Substitutions in a minibinder against the Nup98-Nup96 peptidase S59 domain

The starting design was a 94-residue minibinder that laid a loop and part of its third helix against the peptidase S59 domain of rat nuclear pore complex protein Nup98-Nup96. All structures and binding effects described here were computed, and none was measured.

Target sequence: KVGYYTIPSMDDLAKITNEKGECIVSDFTIGRKGYGSIYFEGDVNLTNLNLDDIVHIRRKEVIVYVDDNQKPPVGEGLNRKAEVTLDGVWPTDKTSRCLIKSPDRLADINYEGRLEAVSRKQGAQFKEYRPETGSWVFKVSHF

Starting design: QSKREEYRETRRRLEELERELQRLVELFRSGRISRRRARRLLKRLYRKVRSLNRGFDIYRIPIDLDLEEEEIEAFYAYHKLMRKIAELSEELNQ

The predicted pose of the binder on its target:
């Protein structure tokens, strides 16, 4: 899909795949330029996974496994611990209809605190907000 | 209006399932059911919760999306319950 990338690259993943078609990768990342990324620490079994069908990164949201019939048990495939970064996350000033990107303005409204609360209510662990890139970073135990 | 009622009903059912999970936790921790039986009951409960998934497994920022209050409430109830299920599952697999 357009704008999506992996680390290791798709070419490198093909080299790691053995004769049986098995693909186990350490510290796998899948991302979308300008939107965000998902980092999976440790060994991840990518065997027979269609990443284009499973991972969707959008502005201010991420979906891993759209179809419940395809979602494996917790700990398998990509339904596991991960660190998610969503970029370009800034609130809109409802009066001006412009994004609030100024770090001072973001601190005045405690936007980081709001993102922490949103993370907690979804069962995620808030890690960081970087106002310069609008990057919301949080960890999940599964998808 | 009909959609708001669907989310209210979903939240009510999720709250019923949360109470069922609490009872399961109490039975296991008191020794009244085995670890194997607790795993089996938790798997059944997980399936019931998943059947109520109205697109709630998306991580997103509801405060920026103009969602109805009823949808936001069901969304958070779903995640709260899924987190508690994951916690018990981890305990049962130790």
């Amino acid at each position: 899909k357009v704008g999506y990338y992996t680390i290791p690259s798709m070419d490198d993943l093909a080299k790691i795949t053995n004769e049986k078609g098995e693909c186990i990768v350490s510290d796998f990342t899948i991302g979308r330029k300008g939107y965000g990324s998902i980092y999976f620490e440790g060994d991840v079994n990518l065997t027979n996974l269609n990443l284009d069908d499973i991972v969707h990164i959008r502005r201010k949201e991420v979906i891993v496994y759209v179809d419940d019939n395809q979602k494996p048990p917790v700990g398998e495939g990509l339904n596991r611990k991960a660190e998610v970064t969503l970029d370009g996350v800034w609130p809109t000033d409802k009066t001006s209809r412009c994004l609030i990107k100024s770090p001072d303005r973001l601190a005045d409204i405690n936007y980081e605190g709001r993102l922490e609360a949103v993370s907690r209510k979804q069962g995620a662990q808030f890690k960081e907000y970087r106002p310069e890139t609008g990057s919301w970073v949080f960890k999940v135990s599964h998808f | 209006q009909s959609k708001r009622e669907e989310y209210r009903e979903t939240r009510r059912r999720l709250e019923e399932l949360e109470r069922e999970l609490q009872r399961l936790v109490e039975l296991f921790r008191s020794g009244r059911i085995s670890r194997r039986r607790a795993r089996r009951l938790l798997k059944r409960l997980y399936r019931k919760v998943r059947s109520l998934n109205r697109g709630f497994d998306i991580y997103r920022i509801p405060i920026d999306l103009d969602l109805e209050e009823e949808e936001i409430e069901a969304f958070y109830a779903y995640h709260k319950l899924m987190r508690k299920i994951a916690e018990l599952s981890e305990e049962l697999n130790q």

In the binder's loop, Y59 paired backbone to backbone with target strand residue V62, I61 and I63 covered a largely hydrophobic patch, and D57 and D64 formed salt bridges with target K71 and K60, respectively. Binder helix 3 gathered F75, Y76 and H79 around target Q122, while R50 of helix 2 reached target D68.

Round 1. R83→N replaced a helix 3 arginine that touched target G123 and hydrogen-bonded to the backbone of target R120. Predicted binding was essentially unchanged, and the starting design remained the incumbent. The asparagine bonded to target H142 and the Q122 backbone instead, apparently an even trade.

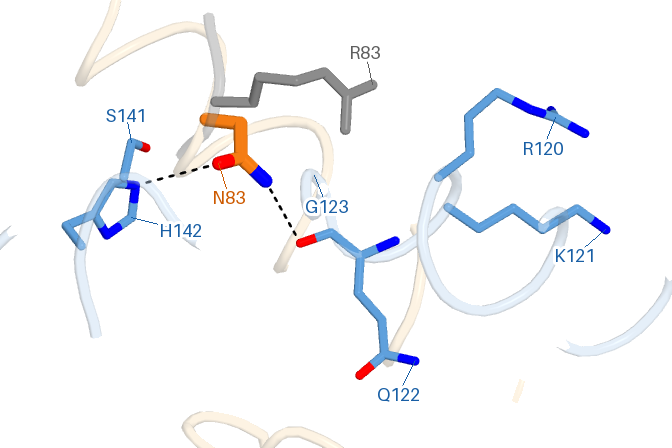
R83→N, with the old side chain gray, the new one orange, and target residues including R120, Q122 and H142 blue. In every panel, a dashed line is a polar contact in that particular model; the description keeps to bonds found in a majority of the models.

Round 2. Y59→N + I61→P + E90→L altered the loop and helix 3. Y59 had rested against target Q122, F138, V140 and F143, and I61 against target K60, V89, L115 and W136, while E90 had no regular partner. The variant ranked far worse and was dropped. It could not be placed reliably on the target. Loss of hydrophobic bulk and proline's constraint on the backbone were plausible causes, though their effects could not be separated.

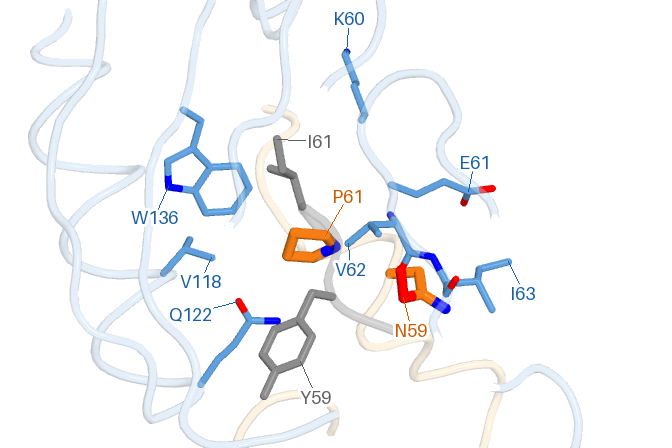
Y59→N and I61→P near target K60, V62, V118, Q122 and W136.

Round 3. I58→V trimmed a loop side chain lying on target strand residues E61 and I63. Computed binding went up, and the variant became the incumbent. Valine kept both contacts, while binder Y59 settled against target V62 and binder R60 gained a salt bridge to target E61. The smaller branched residue may have let the loop fit the strand more closely.

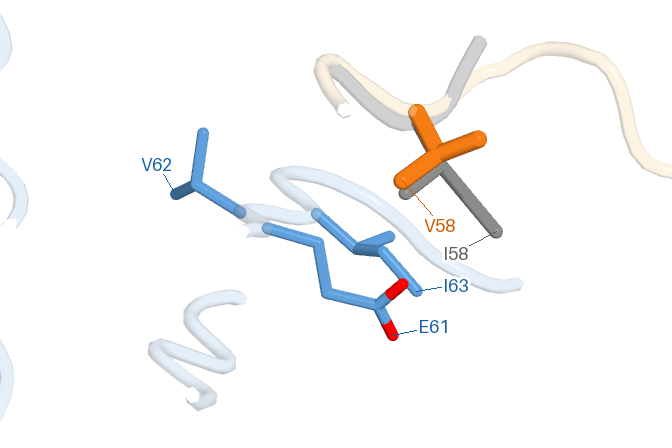
I58→V beside target E61, V62 and I63.

Round 4. D57→N + I63→E + R83→N came next. Binder D57 had paired with target K71 close to the like-charged D68, binder I63 had touched target R114 and V118, and R83 had touched target G123. Predicted affinity fell sharply, so the incumbent stayed. No dependable bound arrangement emerged. Because R83→N alone had been harmless in round 1, suspicion fell on the lost charge at position 57 or the new one beside target V118.

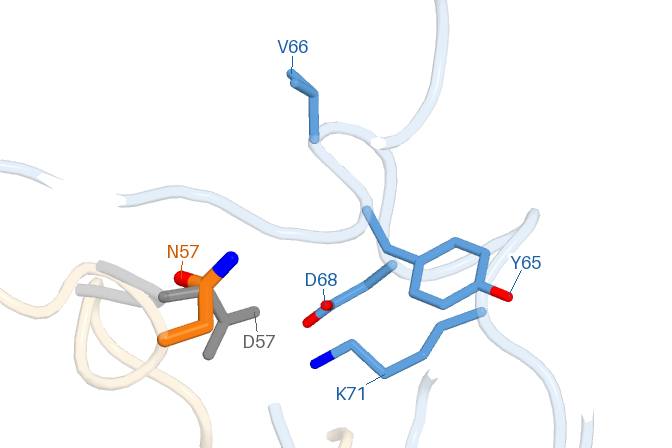
D57→N with target Y65, V66, D68 and K71.

Round 5. I61→N put a polar amide where the loop isoleucine had contacted target K60, L115 and W136. It came out far behind in the prediction and was set aside. The asparagine kept target W136, hydrogen-bonded to Y111 and made a backbone bond with K60, but left L115. Binder V58, Y59 and Y76 also lost some packing. In this setting, the new hydrogen bonds apparently could not repay the lost nonpolar contact.

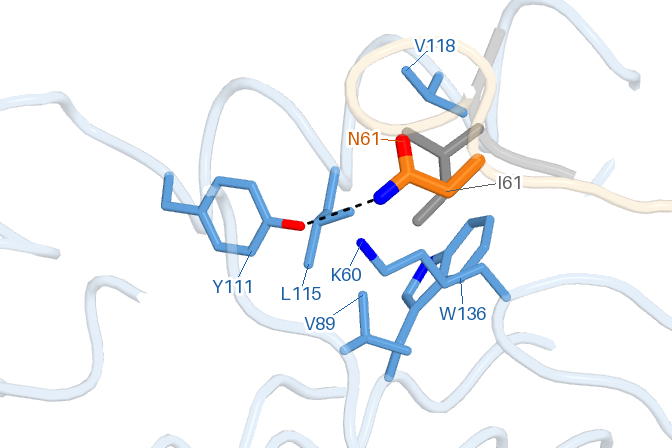
I61→N among target K60, Y111, L115 and W136.

Round 6. R83→N was tried alone again, now on the design carrying V58, where the arginine touched only target G123. Predicted binding was improved, and the substitution was kept. As in round 1, N83 hydrogen-bonded to target H142 and the Q122 backbone. This time the arginine had no bond to target R120 to give up, which may explain the different outcome.

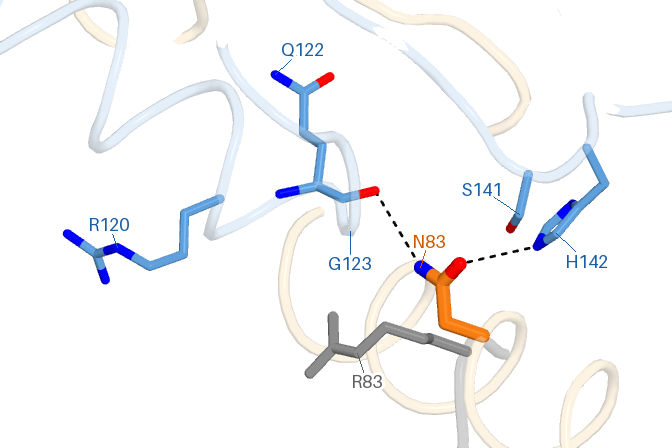
R83→N near target Q122, G123 and H142.

Round 7. I61→N + I63→Y + Y76→F changed the loop and helix 3 together. I61 had contacted target K60, L115, V118 and W136, binder I63 had met target R114 and V118, and Y76 had lain on target K121 and Q122. The combination ranked slightly better and became the incumbent. All the new side chains touched target V118, with N61 also retaining L115 and W136, and F76 retaining K121 and Q122. Binder A86 reached target H142, although binder D57 and D64 lost their salt bridges. The aromatic substitutions may have helped N61 sit better than in round 5, but no single change could be credited.

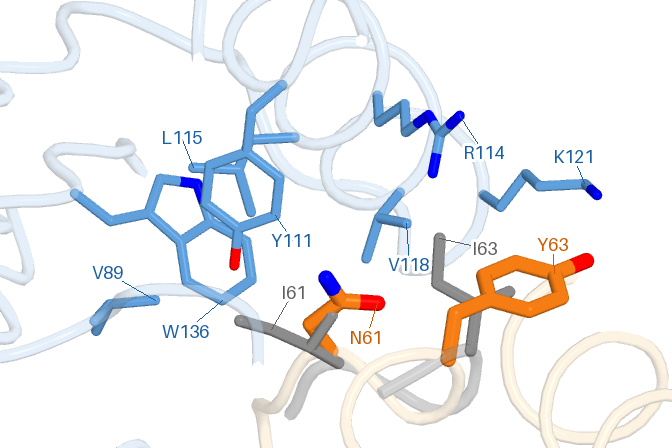
I61→N and I63→Y with target R114, L115, V118 and W136.

Round 8. M82→R replaced a helix 3 methionine that had no lasting contact with the target. Predicted affinity rose, and the arginine was carried forward. It hydrogen-bonded to target H142 and the backbone of F143, and the salt bridge from binder D57 to target K71 returned. These gains seemed to outweigh placing another positive charge near that lysine.

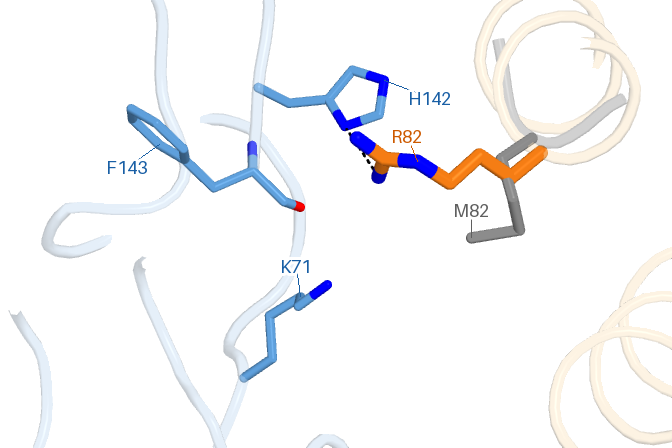
M82→R beside target K71, H142 and F143.

Round 9. Y59→R exchanged the loop tyrosine that nestled against target V62, Q122, F138, V140 and F143. Computed binding went down, and the tyrosine stayed. Arginine preserved the backbone pairing with target V62 and bonded to the Q122 and H142 backbones, but no longer packed against Q122 or F143. A flexible, charged chain probably filled this mostly hydrophobic site less well than a ring.

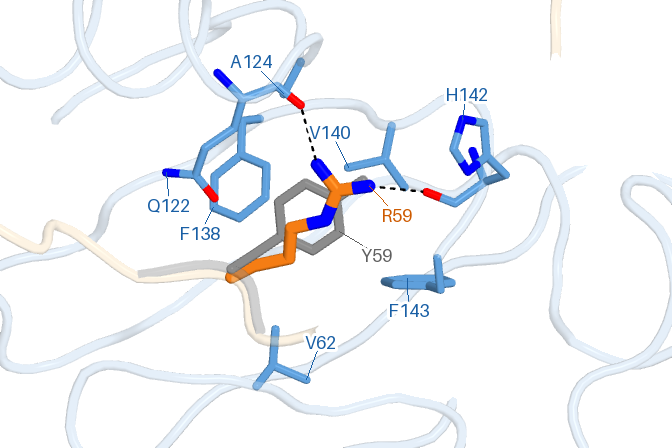
Y59→R among target V62, Q122, F138, V140 and F143.

Round 10. H79→Y enlarged a helix 3 residue resting on target Q122. The variant ranked worse and was not kept. Tyrosine still touched that glutamine, but the loop's backbone bond to it moved from binder R60 to V58, and binder Y59 lost its packing against target V62. The larger ring may have displaced the loop, at a cost that a new salt bridge from binder D66 to target R97 did not cover.

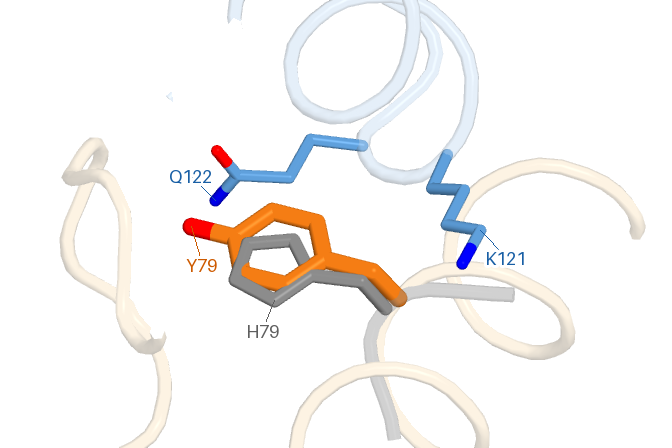
H79→Y next to target K121 and Q122.

Round 11. L67→E placed a charge at a loop position with no persistent target contact. Predicted binding was reduced, and leucine was retained. Glutamate found no partner either. Binder Y46 and R50 gained hydrogen bonds, while D57 lost its salt bridge and Y59 some packing. Direct contacts did not explain the result, though the leucine may have supported the loop's shape.

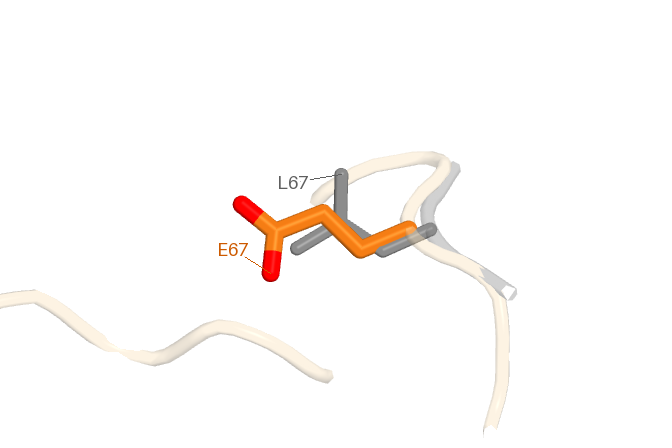
L67→E, with no target residue near enough to be drawn.

Round 12. V58→Y introduced a ring where valine lay on target E61 and I63. This design came out behind the incumbent in the prediction and was discarded. Tyrosine held those contacts and added a hydrogen bond to target R58, but binder D57 lost its bridge to target K71 and binder Y59 its packing on target V62. Together with round 3, this suggested that bulk here hindered the seating of neighboring residues.

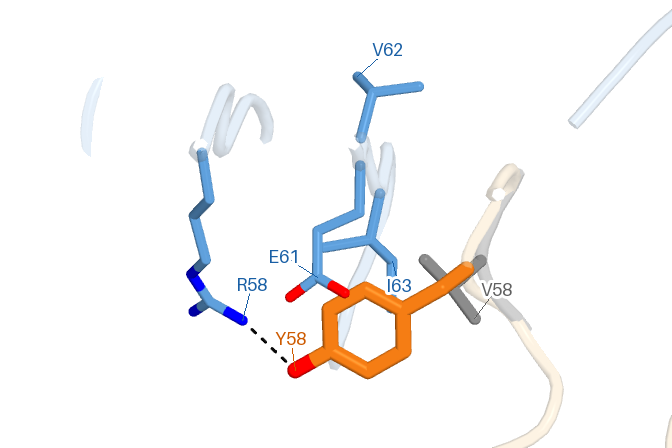
V58→Y with target R58, E61, V62 and I63.

Round 13. R82→F replaced the arginine that bonded to target H142 and the F143 backbone near K71. Predicted affinity fell slightly, leaving the incumbent in place. Phenylalanine lay against target H142 and F143 without hydrogen bonds, and binder D57 again lost its salt bridge. Ring packing appeared to replace much, but not all, of what arginine had supplied.

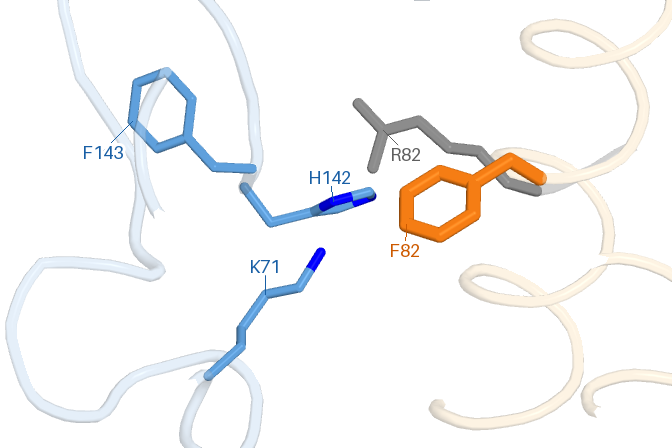
R82→F beside target K71, H142 and F143.

Round 14. D64→E lengthened a loop acid that touched and hydrogen-bonded to target Y111. Computed binding hardly moved, so aspartate remained. Glutamate kept those contacts and added a salt bridge to target K60. That gain was perhaps offset as binder N61 left target L115 and binder F76 left target Q122.

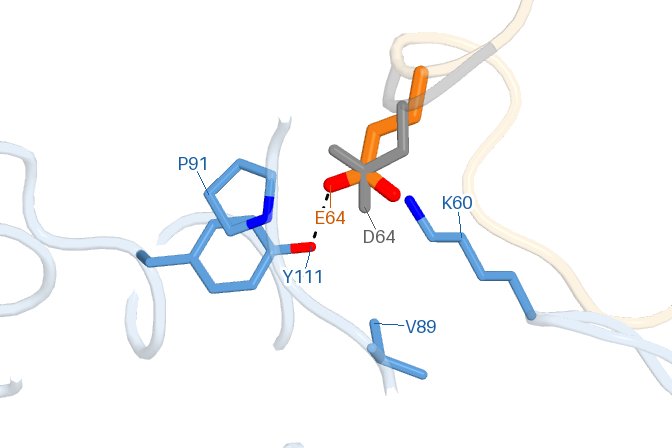
D64→E near target K60, V89, P91 and Y111.

The best design overall was the incumbent from round 8, carrying I58→V + I61→N + I63→Y + Y76→F + M82→R + R83→N. In the prediction it ranked far better than the start.

Final design: QSKREEYRETRRRLEELERELQRLVELFRSGRISRRRARRLLKRLYRKVRSLNRGFDVYRNPYDLDLEEEEIEAFFAYHKLRNKIAELSEELNQ

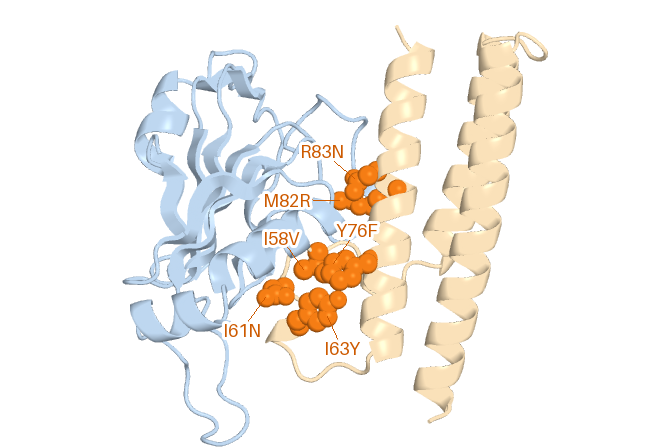
The final complex, with the target pale blue, the binder pale orange, and side chains that differ from the start as orange spheres.

The predictions favored a binder loop paired with the target strand at V62, with a small branched residue at binder position 58 and tyrosine at 59 against target F138, V140 and F143. They also favored covering target L115, V118 and W136. Isoleucine served at binder position 61, whereas asparagine was tolerated only in a design that also carried Y63, F76 and N83. Either acid suited position 64.

On binder helix 3, the predictions favored histidine at 79 beside target Q122, with hydrogen-bonding side chains reaching target H142: arginine at 82 and, once V58 was present, asparagine at 83. They argued against tyrosine at 58 or 79, arginine at 59 and glutamate at 67. Proline at 61, glutamate at 63 and asparagine at 57 or 59 remained suspect, having appeared only in combinations that ranked far worse.